# Mutating a minibinder against an Nmd3 N-terminal domain-containing protein

The target is an Nmd3 N-terminal domain-containing protein from the DPANN group, possibly a single domain of it.

Target sequence: MKKERHFGYYEAILQLREVNQDVLEFSLDEIEKRNVSIAKAVKLKTGVDYYLSDQQFTKALGKKLQKKFGGQLVVTAKLFGVRKGKEVYRVTVLFRVIHVKRGDTISYQGEEWLVKAITKHISAFNEHTKKKIHIQFKDARKIKVIS

Starting binder: QEEEEDEEEAEEEKEEEAEEIFASIKNKSQRESILAILKAMASGEDVKFTIKELKIALRILYALQ

A model of the two together, with the target as the first chain:
Amino acid sequence: MKKERHFGYYEAILQLREVNQDVLEFSLDEIEKRNVSIAKAVKLKTGVDYYLSDQQFTKALGKKLQKKFGGQLVVTAKLFGVRKGKEVYRVTVLFRVIHVKRGDTISYQGEEWLVKAITKHISAFNEHTKKKIHIQFKDARKIKVIS
Amino acid sequence: QEEEEDEEEAEEEKEEEAEEIFASIKNKSQRESILAILKAMASGEDVKFTIKELKIALRILYALQ
Repeated sequence: MKKERHFGYYEAILQLREVNQDVLEFSLDEIEKRNVSIAKAVKLKTGVDYYLSDQQFTKALGKKLQKKFGGQLVVTAKLFGVRKGKEVYRVTVLFRVIHVKRGDTISYQGEEWLVKAITKHISAFNEHTKKKIHIQFKDARKIKVIS
Repeated sequence: QEEEEDEEEAEEEKEEEAEEIFASIKNKSQRESILAILKAMASGEDVKFTIKELKIALRILYALQ
């Protein structure tokens, strides 16, 4: 540990969206276990942002969340500035829980669909029209689970 | 009408749950720390906290949703 850290230091933002208490508690337990600092936490209507001191840990936590709870994972890096001649990046890790699961009957775009798979998108089948559709995770909020 | 009454009742239940969580904190200093964290999380300001305190603050905030 050769990094000097001051109050407020962060390298990454973990954005949790559409999450419940289980996801929040697991995330905090992992942060505590690895002694990663939280510079601040922001509560939003749709979730929570944690400003974390370790970029690699945050990426790894995002993958862990996706594996354990399922959902959308997006990792982006943005150039924050140049310090002492070196580029400084901030990483944002978004994890969004998807409330839809395989076997659900859903309403989407005025039709009823049977969810067949959840991979990098939601794959569903309309039994009446015999059509297939792939619903992107960013559009999952437009889905209503019937049963 | 009936929808308004249902929303008002649900809001009272959320406030009761949040108050129960907060009331369970018997240490005055700890209660003051939790209040400071709640304010900081709403404004995005930095404040010192422990993970245990943050968990309590989040339980309160999520009870109010």

Every structure and binding outcome here is a prediction, with no experimental measurement behind it.

## Candidate 1: S43->A

Computed for S43->A: essentially unaltered binding to the target. Neither serine nor alanine at this position in binder helix 2 keeps a steady target contact, so the hydroxyl appears dispensable. The starting design remains the incumbent.

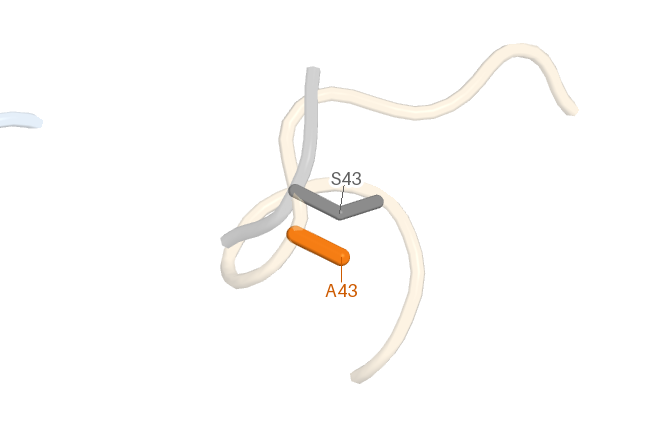
S43->A, with no target residue close enough to draw; close-ups show old side chains in gray, new ones in orange and target residues in blue. Only one of the repeated predictions is pictured each time, with dashes for its possible hydrogen bonds; some don't hold up in repeat predictions, and the text doesn't count them.

## Candidate 2: A40->R and Y62->A

If A40->R and Y62->A are made, the binder is predicted to bind worse. In the incumbent, helix 2 residue A40 only grazes target A41, while Y62 in helix 3 lies against target Q21, L24, K43 and V48. The mutant has no reliable pose. Losing the aromatic ring is a plausible cause, but the bulky arginine could also contribute. Neither mutation is kept.

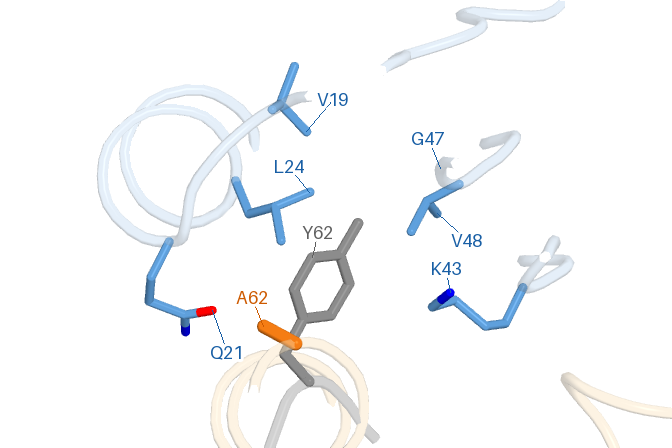
Y62->A, with target V19, Q21, L24, K43, G47 and V48.

## Candidate 3: D46->P

As a result of D46->P, predicted affinity is gained. This binder loop position rests against target F7 both before and after. A nonpolar side chain may suit the aromatic neighbor better than a carboxylate, and proline may also stiffen the loop. This candidate becomes the incumbent.

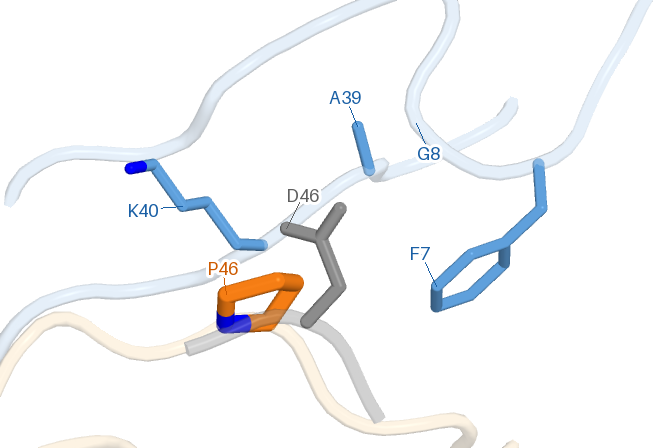
D46->P, with target F7, G8, A39 and K40.

## Candidate 4: K55->R

Applied to this binder, K55->R is predicted to be neutral for binding. From helix 3, lysine touches target L28 and forms a salt bridge with D29. Arginine keeps both and adds bridges to target E25 and E32, while binder I51 loses target L28. Either cation seems to suit this acidic patch, and the incumbent stays.

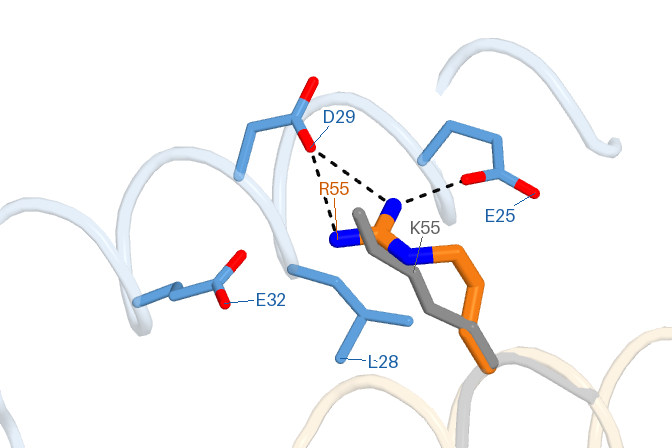
K55->R, with target E25, L28, D29 and E32.

## Candidate 5: K55->L

Mutant K55->L shows diminished target binding in the prediction. No dependable pose emerges. Leucine is greasy enough for target L28 but cannot replace the salt bridge to D29. Since arginine is tolerated, positive charge probably matters here. K55 is retained.

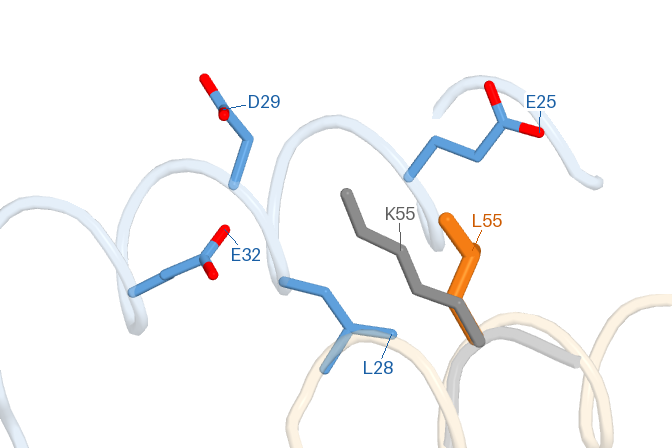
K55->L, with target E25, L28, D29 and E32.

## Candidate 6: L38->M

L38->M may render the binder more potent than the incumbent, by prediction. This helix 2 position has no lasting target contact with either side chain, so the contacts do not explain the gain. M38 joins P46 in the new incumbent.

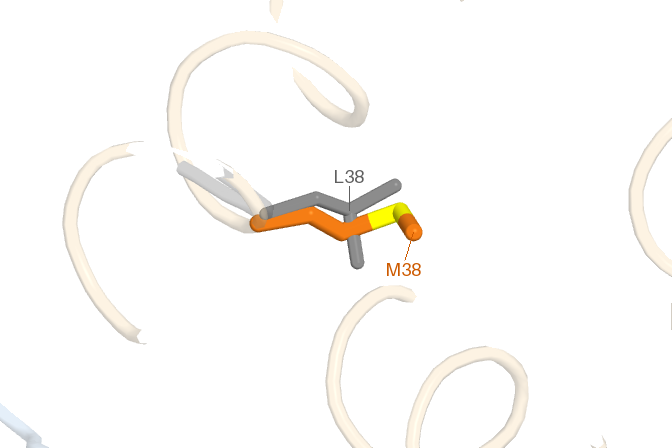
L38->M, with no target residue near enough to draw.

## Candidate 7: E16->R and P46->F

Computed for E16->R with P46->F: about the same binding. Binder position 16, in helix 1, makes no steady target contact with either charge. F46 extends the loop's reach from target F7 to G8, A39 and K40, and binder F49 picks up target K40. The broader footprint brings no net benefit, and neither mutation is kept.

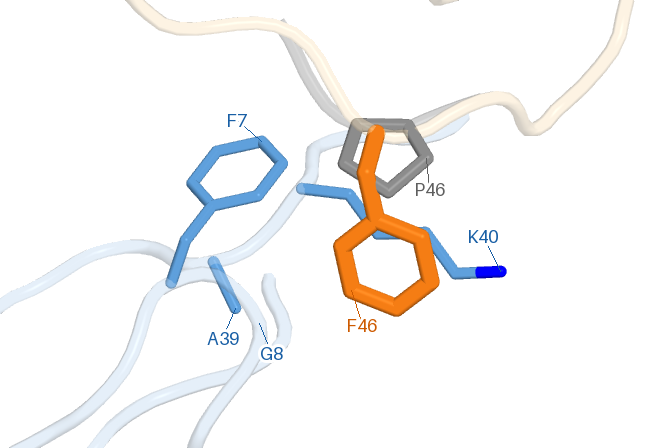
P46->F, with target F7, G8, A39 and K40.

## Candidate 8: P46->F

If P46->F is made alone, the binder is expected to bind equally well. The ring again covers target F7, G8, A39 and K40, which suggests that E16->R was not masking a gain. Extra surface may merely offset the loss of proline's rigidity. P46 stays.

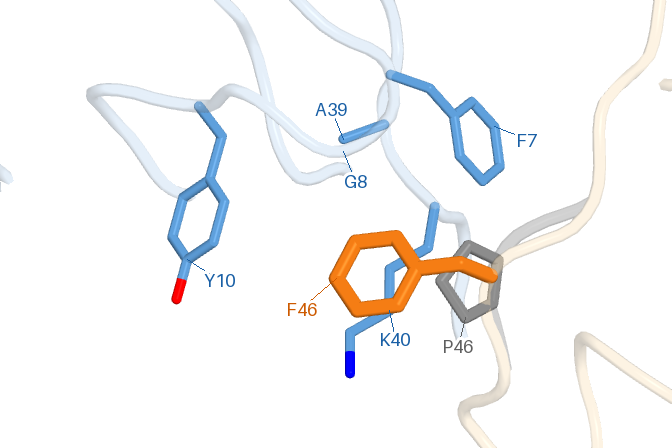
P46->F, with target F7, G8, Y10, A39 and K40.

## Candidate 9: A10->L

As a result of A10->L, modelled affinity is neither gained nor lost. Neither side chain at this site in binder helix 1 engages the target steadily, so the added bulk seems to have nothing to grip. The incumbent stands.

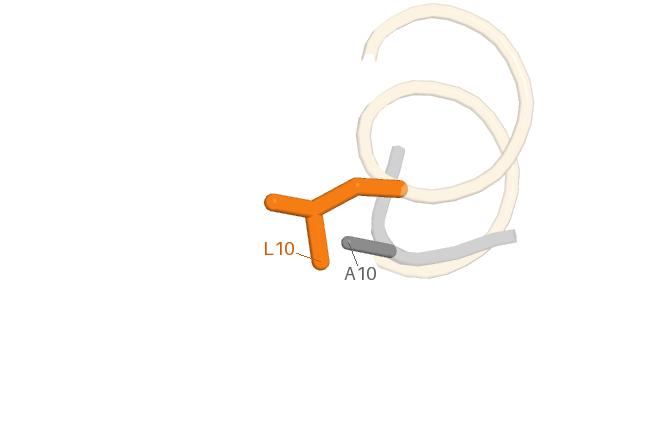
A10->L, with no target residue within drawing range.

## Candidate 10: I37->L and K48->P

Applied together, I37->L and K48->P are predicted to be beneficial for binding. Binder position 37, in helix 2, has no steady target contact before or after. In the loop, K48 leans on target F7, whereas P48 just brushes it. Elsewhere, binder P46 gains target K40, and binder L54 gains target A41 and Y50. A stiffer loop might seat the binder better, but the two mutations' effects cannot be separated. Both enter the incumbent.

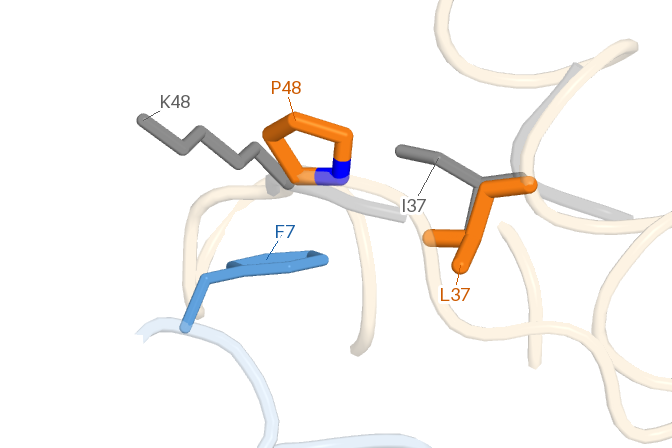
K48->P and I37->L, with target F7.

## Candidate 11: F49->Y

Mutant F49->Y has sharply diminished predicted binding. Tyrosine preserves this loop residue's contact with target I38 and adds a hydrogen bond to its backbone. However, binder I51 loses target I38, binder L54 loses target Y50, and binder K55 loses the salt bridge it has in the incumbent with target E25. Accommodating the hydroxyl may displace helix 3, costing more than the new bond returns. F49 stays.

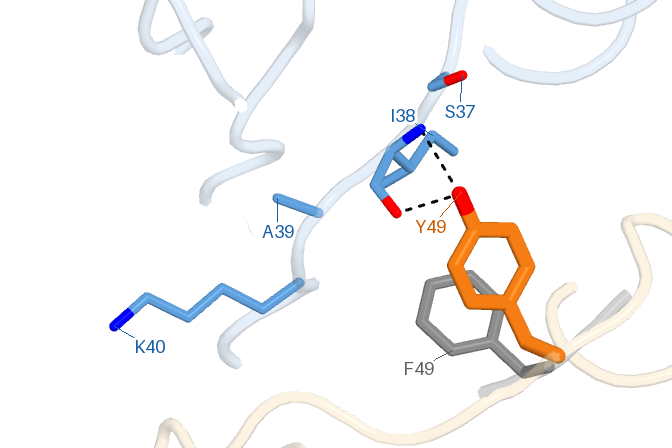
F49->Y, with target S37, I38, A39 and K40.

## Candidate 12: L54->Y and K55->Y

L54->Y with K55->Y may render the binder far less potent, according to the model. In the incumbent's helix 3, L54 nestles against target L28, A41 and Y50, while K55 touches L28 and pairs with E25 and D29. The mutant cannot be placed with confidence. Crowding at 54, lost charge at 55, or both could be responsible. Neither mutation is kept.

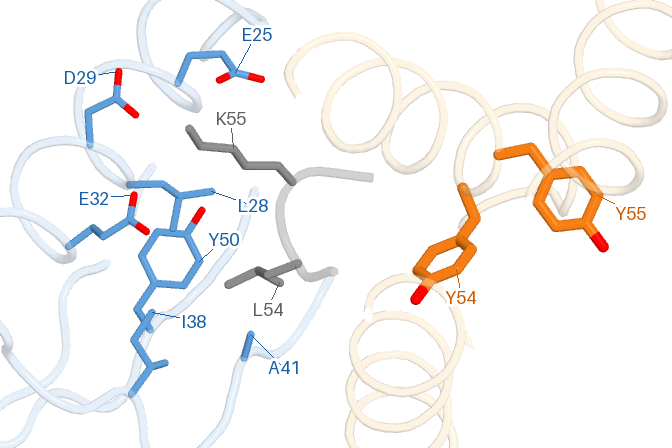
L54->Y and K55->Y laid onto the incumbent's pose, with target E25, L28, D29, E32, I38, A41 and Y50.

## Candidate 13: V47->A

Computed for V47->A: little change in binding. The loop valine only skims target F7, and alanine has no steady contact. Binder I51 also loses target I38, apparently at little cost. Position 47 looks peripheral, and the incumbent holds.

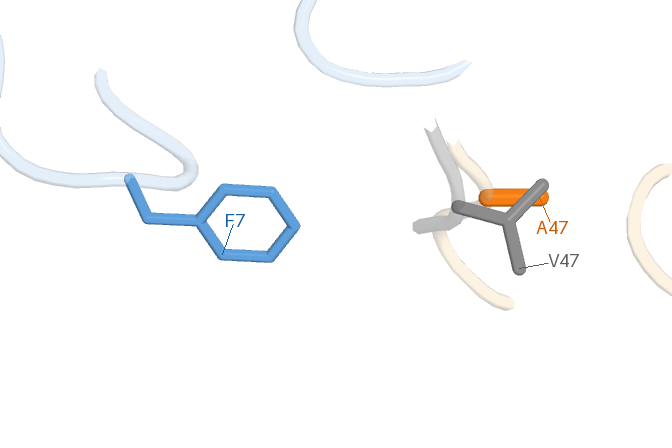
V47->A, with target F7.

## Candidate 14: L54->M

If L54->M is made, the binder is predicted to bind about as well. Methionine keeps target L28 and A41 but gives up Y50. Binder R59 gains target Q21 and binder Y62 gains target V48, while binder I51 loses target I38 and K55 loses its bridge to target E25. A flexible hydrophobic chain seems to fit, with these shifts roughly cancelling. L54 stays.

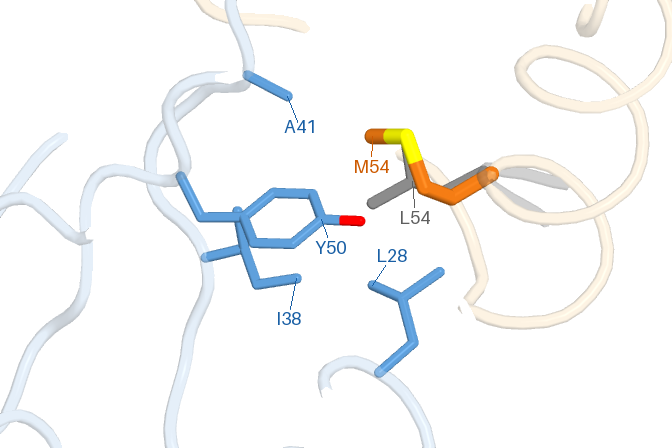
L54->M, with target L28, I38, A41 and Y50.

## Candidate 15: P46->F

As a result of P46->F, now in the background containing L37 and P48, computed affinity holds level. Phenylalanine adds target G8 and A39 to proline's contacts with F7 and K40. Binder K55 trades target E25 for E32, and binder I51 loses target L28. Either nonpolar ring appears adequate, and P46 stays.

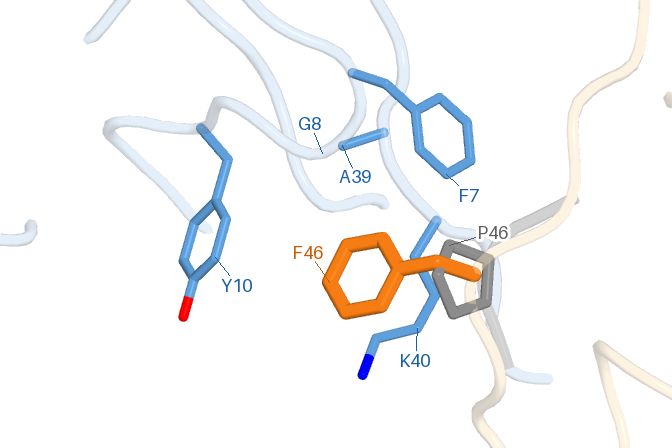
P46->F, with target F7, G8, Y10, A39 and K40.

## Candidate 16: M41->D

Applied to this binder, M41->D is predicted to be strongly detrimental. From helix 2, methionine lies against target A41 and K43 and shares a backbone-to-backbone hydrogen bond with K43. Aspartate loses these interactions and only glances off target K40 and V42.

The interface rearranges: binder A42 hydrogen-bonds through its backbone to target K40, and binder P46 and L58 reach target G8 and V48, respectively. Binder I51 loses target L28, and K55 no longer lies against target E25. A short, charged side chain probably cannot hold helix 2 against the target strand. M41 is retained.

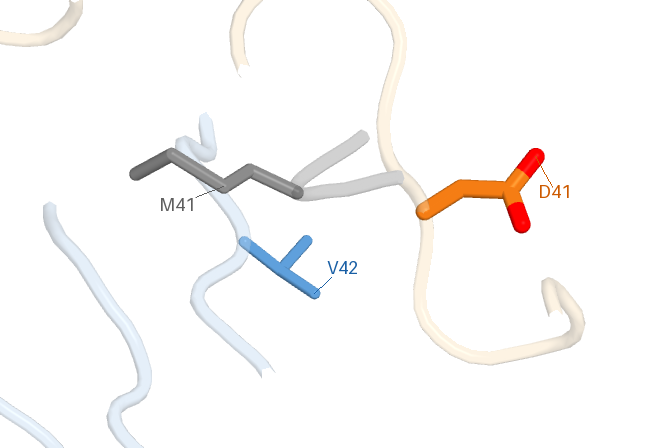
M41->D, with the old binder laid onto the new pose and target V42 drawn.

## The final design

The best design overall is candidate 10, carrying I37->L, L38->M, D46->P and K48->P. It is predicted to bind far better than the start, with a confidently modelled interface.

Final binder: QEEEEDEEEAEEEKEEEAEEIFASIKNKSQRESILALMKAMASGEPVPFTIKELKIALRILYALQ

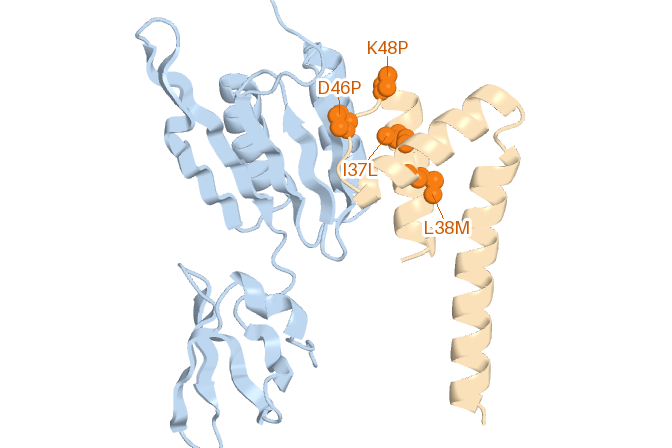
The whole final complex, with the target in pale blue, the binder in pale orange and side chains differing from the start as orange spheres.

## What this target wants

The predictions favor a hydrophobic face with a cation beside it. Binder M41 lies along the target strand at A41 and K43, and backbone hydrogen bonds link M41 to target K43 and binder G44 to target K40. Binder F49, I51, L54 and L58 cover the patch formed by target L28, I38, A41 and Y50, with leucine or methionine acceptable at 54. Position 55 favors lysine or arginine near target E25, D29 and E32. Binder L61, Y62 and Q65 gather around target K43, with Y62 also meeting L24.

Beside target F7, binder position 46 favors proline, with phenylalanine doing about as well. Away from direct contact, the models prefer M38, and L37 and P48 are supported only as a pair.

The predictions argue against aspartate at binder position 41, tyrosine at 49, leucine at 55, tyrosines at both 54 and 55, and A40->R combined with Y62->A. An extra contact is not enough to raise predicted affinity, especially when it disturbs the existing hydrophobic fit.